A binder to this site on 1-methylthio-D-xylulose 5-phosphate methylsulfurylase from Rhodospirillum rubrum has to cover hydrophobic side chains while accommodating the charges around them. Much of the surface is loop, flanked by a helical patch and by strands bearing phenylalanines and histidines. All structures and binding effects described here were predicted by computation, not measured.

Target sequence: MSDSNDDRPFRPFQSQYRWPGVDLLAYKEEGSAPFRSVTRQVLFSGNGLTGELRYFEVGPGGHSTLERHQHAHGVMILKGRGHAMVGRAVSAVAPYDLVTIPGWSWHQFRAPADEALGFLCMVNAERDKPQLPTEADLAMLRADDAVAAFLDGLAG

Starting minibinder, 87 residues: NEAAKRELARMQREFDALMGALRAPAEAYWRREREAAGGQLSPEQEREQQAEQRQFNRMLLRMDIQFMRKFYDYAEENGVNPGDYSI

Computed backbone of the complex, before any changes:
Amino acid sequence: MSDSNDDRPFRPFQSQYRWPGVDLLAYKEEGSAPFRSVTRQVLFSGNGLTGELRYFEVGPGGHSTLERHQHAHGVMILKGRGHAMVGRAVSAVAPYDLVTIPGWSWHQFRAPADEALGFLCMVNAERDKPQLPTEADLAMLRADDAVAAFLDGLAG
Amino acid sequence: NEAAKRELARMQREFDALMGALRAPAEAYWRREREAAGGQLSPEQEREQQAEQRQFNRMLLRMDIQFMRKFYDYAEENGVNPGDYSI
Repeated sequence: MSDSNDDRPFRPFQSQYRWPGVDLLAYKEEGSAPFRSVTRQVLFSGNGLTGELRYFEVGPGGHSTLERHQHAHGVMILKGRGHAMVGRAVSAVAPYDLVTIPGWSWHQFRAPADEALGFLCMVNAERDKPQLPTEADLAMLRADDAVAAFLDGLAG
Repeated sequence: NEAAKRELARMQREFDALMGALRAPAEAYWRREREAAGGQLSPEQEREQQAEQRQFNRMLLRMDIQFMRKFYDYAEENGVNPGDYSI
């Protein structure tokens, strides 16, 4: 059970996609050129809410884990540009775009080499363990040329 | 539970460093090939470099999948919700 924070109704945006009182998780990795470069900020959780809103940032050239799970996501892009894959659909994404990730859909977000990709992610607070693809899953995904290019890092 | 979160963070840092150490020399190699060709590869050379990059990226993806499987298993075994780390 996480500690409830807070008594603070207003957390004005300062800059650099940070908010007062919100911890940056998986921040500052000294001596590493992060391969994945994903950081997470929990913006809303608990306090009578059954959902959770998070801000994720994928650093330049990075990507999220390729996974699927029963819990769904609602996503809004806030920062940068990149590409997303949901099921067998691949699309470029840009600020204020919406991305729906239904339950059990394979998904991944990728940032281009020169720019970070940041987005809001709305989920249920109770979440199942993600599944990772088998070799058979990867072969099935790669049967679609756009997905294959995306997974090979060539879509953008 | 706090010790598990510290171990998860350590695992991620070490993996990210390993993957960066693999990516940097590969990118340098491809950059040098382009420089040796005067900055512009022929269409055949371009196809060959893309094929090398594709094969390399497939290897990295498989390594990432294998790592994340271990990462999520460790979290679950130690009372940390793996879903907290997913997108």

Initially, the binder's first helix lay against target E29 and F35, its second ran past target L132, L138 and D152, and its tail placed I87 among target F56, F109 and F119. Each variant was made from the current lead, meaning the best design up to that point. All changes were in the binder, and target residues are labelled as such.

## Variant 1: L60W, D64W, P82I

The L60W, D64W and P82I variant was predicted to bind less avidly than the starting design. L60 and D64 had both rested against target F35, with D64 also forming a salt bridge to target R36. The tryptophans gave up those interactions, W60 meeting target R36 and H63, and W64 lying along target H63 to L66. I82 stayed beside target K129. The added bulk apparently did not repay what it displaced.

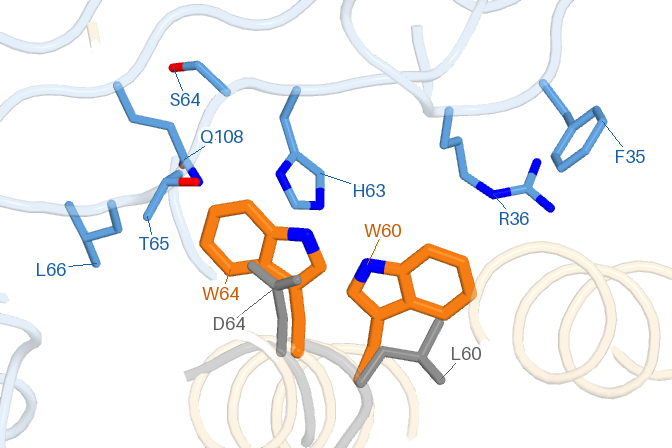
D64W and L60W near target F35, R36 and H63, with old side chains in gray, new ones in orange and target residues in blue. Only one of the repeated predictions is pictured each time, with dashes for its possible hydrogen bonds; the description keeps to bonds found in a majority of the models.

## Variant 2: N81E, G83A

Predicted affinity after N81E and G83A turned out essentially unchanged. Position 81 only grazed target R127 as either residue, so the new acid found no salt bridge. A83 replaced glycine's backbone hydrogen bond to that arginine with packing, perhaps an even trade.

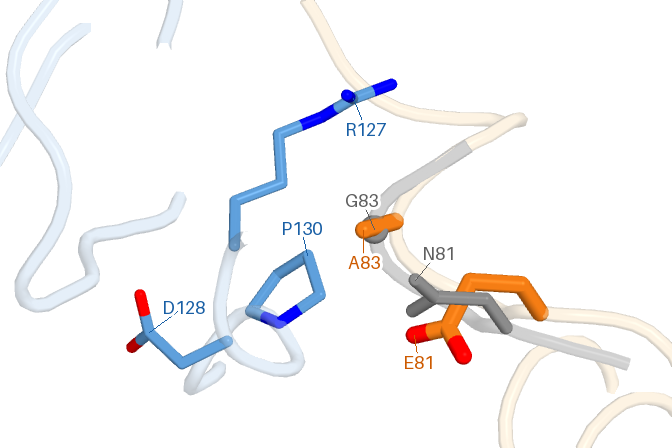
G83A and N81E beside target R127, D128 and P130.

## Variant 3: R13A, W30F

With R13A and W30F, computed affinity was maintained relative to the current lead. R13 lost its salt bridge to target E29, and the alanine touched target Y27 instead. Position 30 had no lasting target contact either way. The bridge therefore seemed dispensable, as charge pairs exposed to water often are.

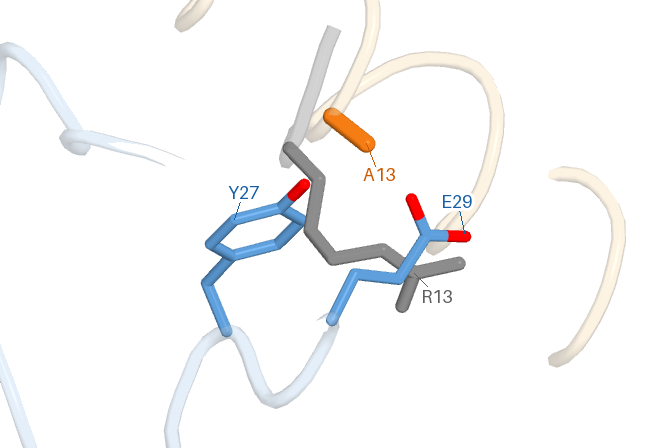
R13A with target Y27 and E29.

## Variant 4: R62H, M68Q, I87M

When R62H, M68Q and I87M were introduced, the predicted verdict for binding was no real change. H62 held target E135 by a hydrogen bond in place of a salt bridge. Q68 stayed against target T65 and L132, adding a hydrogen bond to the threonine, and M87 still reached target F56 and F119. Each replacement preserved part of its predecessor's role, which may explain the tolerance.

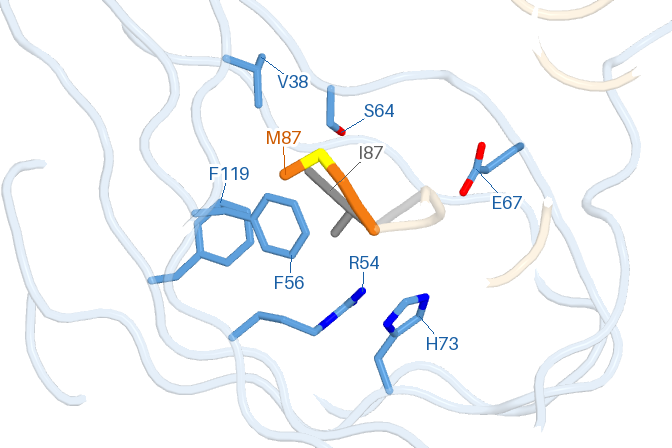
I87M among target V38, F56, S64 and F119.

## Variant 5: R54N, R58W, P82D

The variant with R54N, R58W and P82D was expected to bind less tightly than the current lead. N54 still touched target D152, but W58 surrendered the salt bridge to that residue and lay against target L138 and R142. D82 only brushed target K129, which also lost its bridge to binder D73. Poorer charge pairing in both regions was a plausible cause.

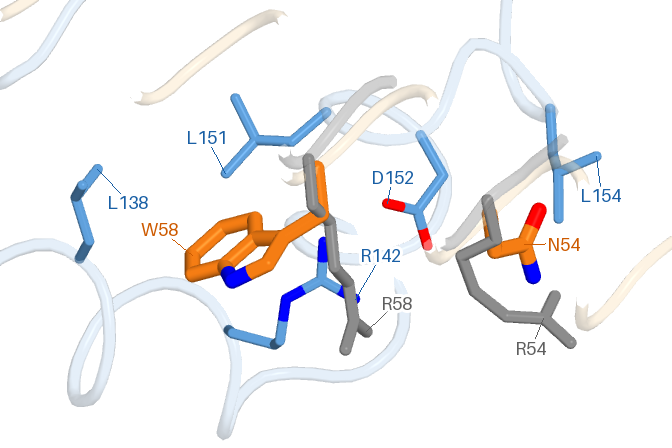
R58W and R54N near target L138, R142 and D152.

## Variant 6: F15Y, L61W

Modelled affinity following F15Y and L61W came out far lower. L61 had nestled against target L151, whereas W61 met target P133 and L138. The binder shifted, and its R54 and N57 both let go of target D152. Y15 lost the faint contacts F15 had made with target F35 and R36. An oversized ring at 61 may have displaced the helix, although neither change was tested alone.

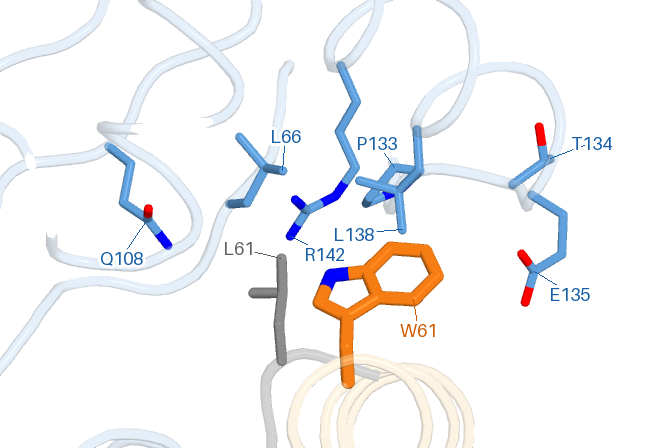
L61W among target L66, P133, L138 and R142.

## Variant 7: A17N, R58E, N81Y

Predicted affinity held steady after A17N, R58E and N81Y. R58 had paired with target D152 while sitting near the like charge of target R142. E58 reversed that arrangement, so either charge met both attraction and repulsion. N17 gained a hydrogen bond to the target backbone at A33, and Y81 did so at target R127 and D128. Losses elsewhere, including binder D73's salt bridge, may have offset these gains.

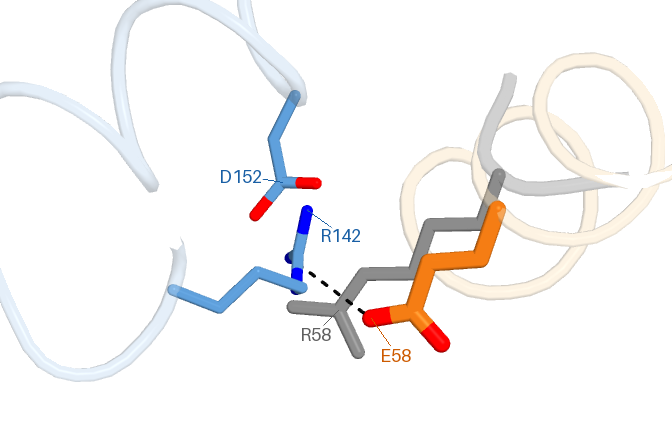
R58E with target R142 and D152.

## Variant 8: M19W, D84W, S86L

For M19W, D84W and S86L, the computed verdict was impaired binding. W19 kept target F35 and added neighbours, while W84 traded the salt bridge with target R127 for contacts including target R40 and V42. L86 newly touched target H71, but binder I87 lost its backbone hydrogen bonds to target E67, H69 and H107. The larger residues may have disturbed the seating of the tail.

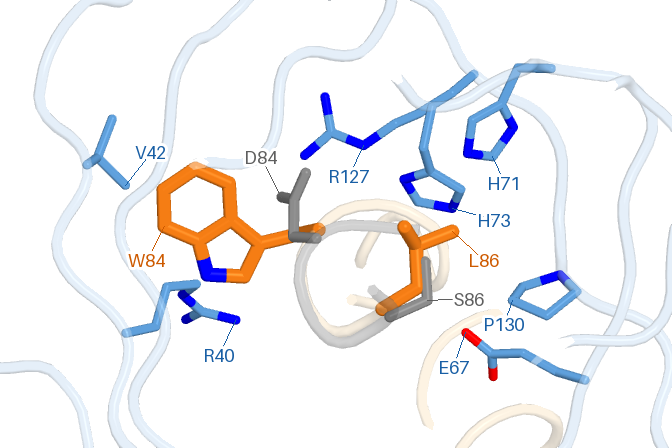
S86L and D84W near target R40, V42, H71 and R127.

## Variant 9: A3E, D64Q

The A3E and D64Q variant was predicted to bind about as well as the current lead. Position 3 stayed clear of the target. Q64 lost aspartate's contact with target F35 and its salt bridge to target R36, but binder E27 picked up that arginine. One acid may thus have substituted for another.

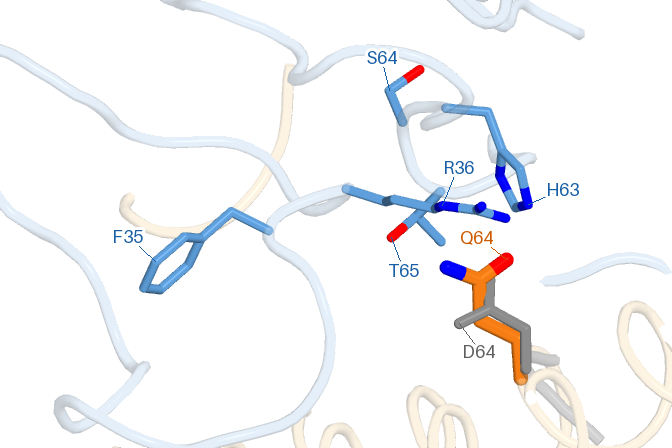
D64Q near target F35, R36 and H63.

## Variant 10: R58Y, L61M, D73S

Computed affinity after R58Y, L61M and D73S turned out lower. M61 retained target L151 and added target L138. Y58 hydrogen-bonded to target E135 but forfeited the bridge to target D152, and S73 no longer paired with target K129. The same two bridges had gone in variant 5, suggesting that losing them without replacement was costly.

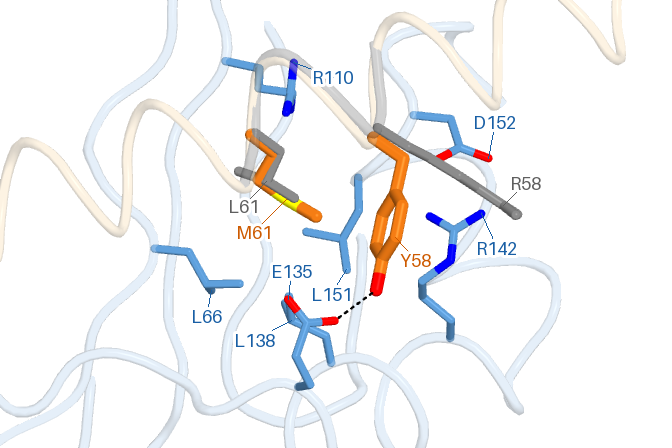
L61M and R58Y near target E135, L138, L151 and D152.

## Variant 11: R54K, L61Q, R62F

With R54K, L61Q and R62F, predicted affinity decreased against the current lead. K54 stayed beside target D152, but Q61 exchanged hydrophobic contact with target L151 for a hydrogen bond to target R142. F62 could not keep arginine's salt bridge to target E135, and binder N57 lost its hold on target D152. The new polar contacts probably fell short of covering these losses.

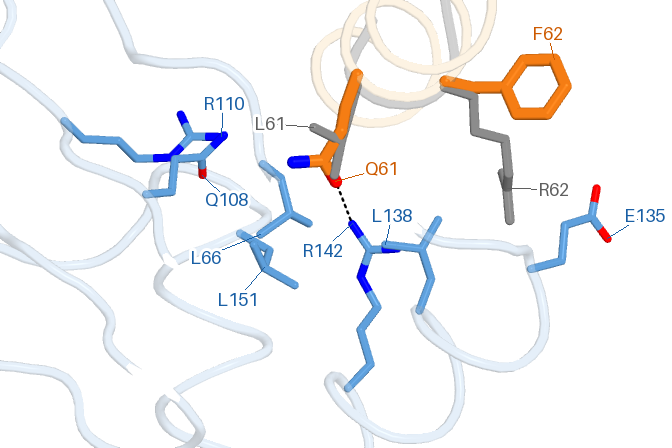
L61Q and R62F near target E135, R142 and L151.

## Variant 12: S86M, I87T

Introducing S86M and I87T brought no appreciable change in predicted binding. M86 left target R54 and P130 for target V38, S64 and T65. The smaller T87 kept target F56, lost target F109 and F119, and hydrogen-bonded to target R54. That bond and the methionine's packing may have compensated for the reduced aromatic contact.

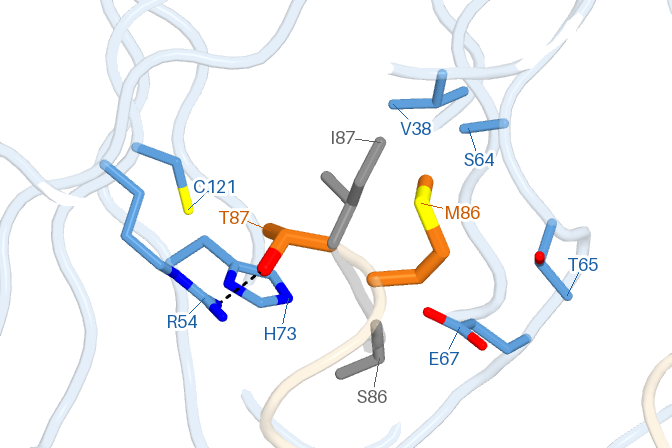
I87T and S86M among target V38, R54, S64 and H73.

## Variant 13: R13D, R69I

The R13D and R69I variant was expected to bind about as avidly as the current lead. D13 lost the bridge to target E29, again suggesting that this pair mattered little. I69 could not donate arginine's hydrogen bond to the backbone of target P133, but it still covered target L132, which may have been enough.

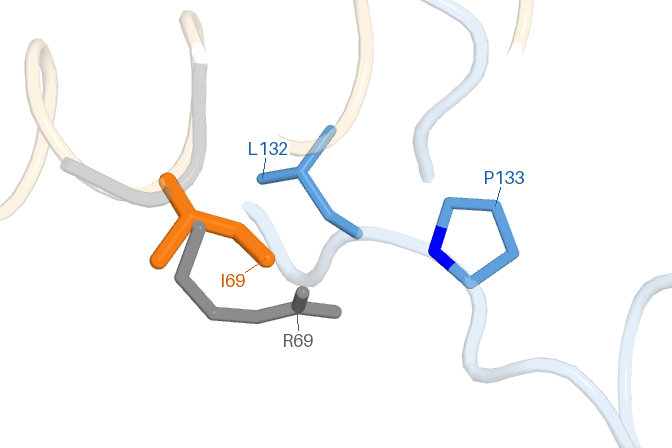
R69I beside target L132 and P133.

## Variant 14: R23K, A26G, E27D

Modelled affinity following R23K, A26G and E27D proved about the same. K23 kept arginine's charge and its contact with target F35, and also touched target P34. Positions 26 and 27 did not engage the target before or after. The starting design remained the current lead.

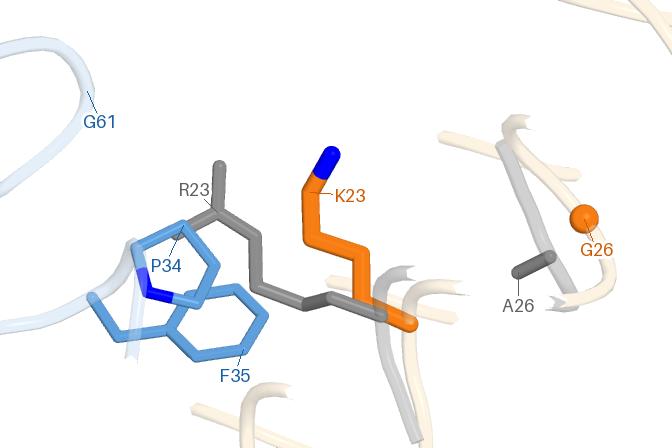
R23K and A26G with target P34, F35 and G61.

## Variant 15: A3E, Q50R, S86A

After A3E, Q50R and S86A, predicted affinity increased slightly. Positions 3 and 50 made no persistent target contact in either form. A86 kept the backbone hydrogen bond to target R54 but drew away from target P130. Elsewhere, binder R54 gained a salt bridge with target D152, a possible indirect benefit. All three changes were carried forward into the current lead.

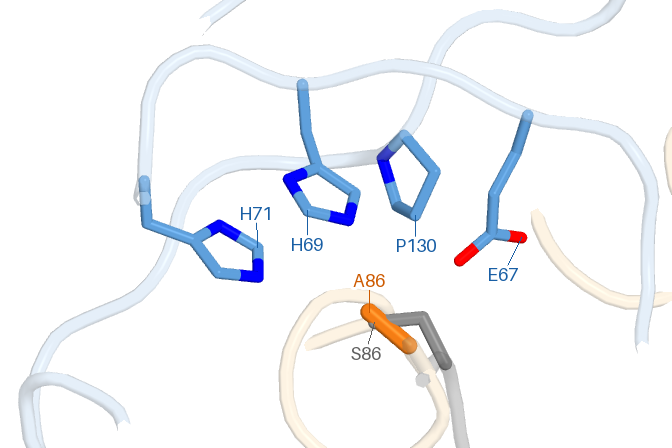
S86A near target E67, H69, H71 and P130.

## Variant 16: Q12M, R13A, G83A

With Q12M, R13A and G83A added, the computed verdict was slightly improved binding. Positions 12 and 13 already touched target Y27 in the current lead, and now M12 also reached target R36, and A13 target K28. A83 again swapped a hydrogen bond to target R127 for packing. Both alanines had appeared in neutral variants, which hinted at a role for methionine, but the backgrounds differed. All three changes were kept.

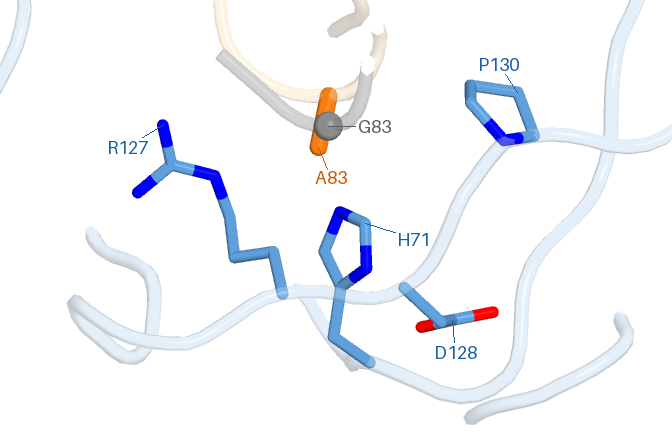
G83A near target H71, R127, D128 and P130.

## Variant 17: Y29R, M59E

The Y29R and M59E variant was predicted to bind slightly more avidly than the current lead, and replaced it. Neither position held on to the target before or after, so direct contacts did not explain the gain. Elsewhere, binder D16 exchanged hydrogen bonds to the target backbone for a salt bridge with target R36.

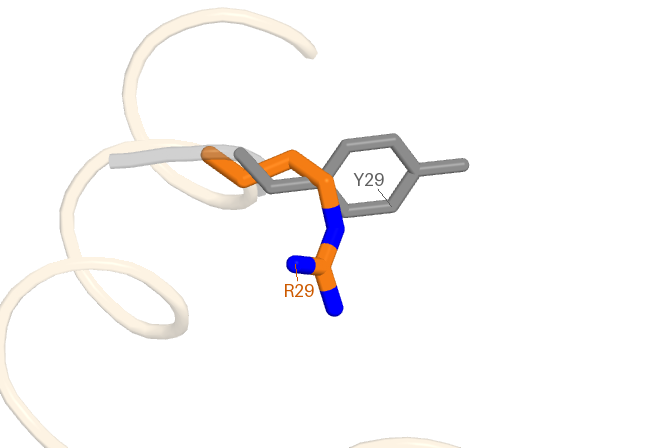
Y29R, with no target residue close enough to be drawn.

## Variant 18: R23K, A86S

Predicted affinity after R23K and A86S came out slightly higher, and both were retained. R23 had hydrogen-bonded to the backbone of target P34, F35 and G61, whereas K23 kept only the last of these. The restored S86 made the same glancing contacts as alanine, while the backbone of binder I87 gained a hydrogen bond to target R54. That bond may have helped, but the contacts gave no clear explanation.

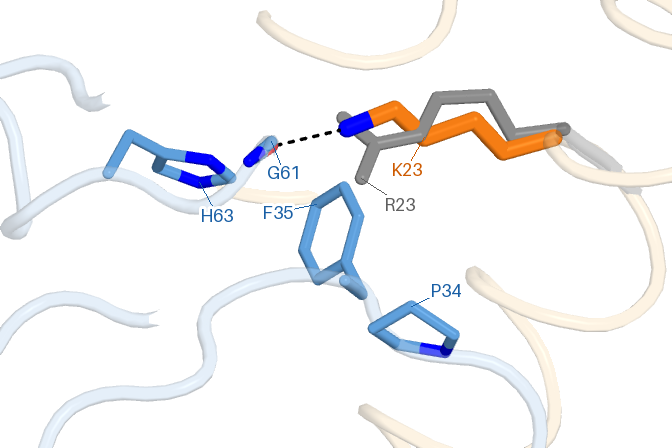
R23K beside target P34, F35, G61 and H63.

## Variant 19: D16V, L61E, M68L

With D16V, L61E and M68L, computed affinity fell below that of the current lead. V16 lost the salt bridge to target R36 and touched target A33 instead. L61 had by now settled against target L66, and E61 left it for target L138 and a bridge with target R142. L68 preserved methionine's contacts with target T65 and L132. Removing the acid at 16 and putting one beside leucines at 61 were the likelier costs.

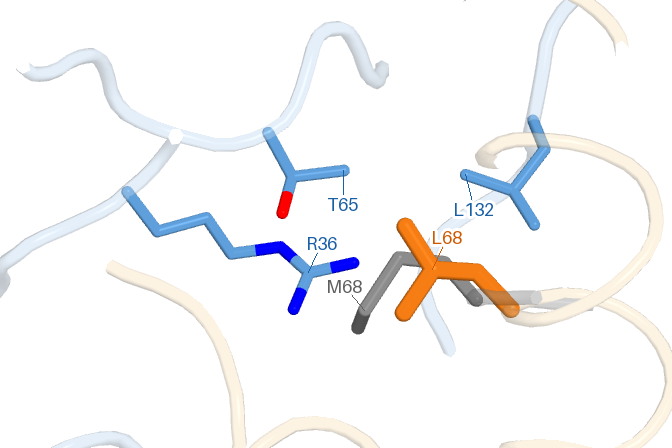
M68L with target R36, T65 and L132.

## The resulting design

The best design was variant 18, carrying A3E, Q12M, R13A, R23K, Y29R, Q50R, M59E and G83A. Although each accepted step was slight, it was predicted to bind far better than the start, and its interface was modelled with confidence.

Final sequence: NEEAKRELARMMAEFDALMGALKAPAEARWRREREAAGGQLSPEQEREQRAEQRQFNRELLRMDIQFMRKFYDYAEENGVNPADYSI

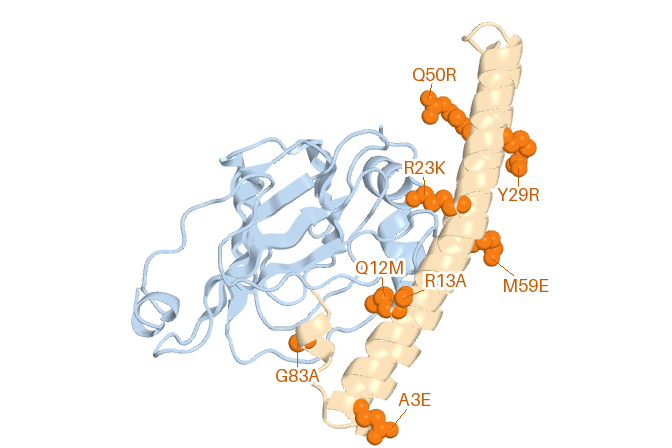
The final complex, with the target in pale blue, the binder in pale orange and side chains that differ from the start as orange spheres.

## What this target wants

The predictions favored a second helix with moderately sized hydrophobic residues at its centre: L61, I65 and M68, facing target L66, L138 and L132. Polar contacts surrounded them, with N57 and R58 at target D152, R62 at target E135, Y72 at target E67, and D73 and E76 at target K129. Position 58 tolerated either charge, while both variants with an aromatic there fared worse.

On the first helix, the favored design used nonpolar A9, M12, A13 and M19 against the target loop that includes Y27 and F35. Its acidic D16 shared target R36 with binder D64. In the tail, D84 paired with target R127 and I87 sat among the target's phenylalanines, although variants with methionine or threonine at 87 were tolerated.

The predictions argued most consistently against replacing L61, crowding the interface with tryptophans, or stripping salt bridges without compensation. Since every variant combined changes, these preferences remained inferences, but they pointed toward keeping the central packing and its neighbouring charge pairs while making modest changes around the edges.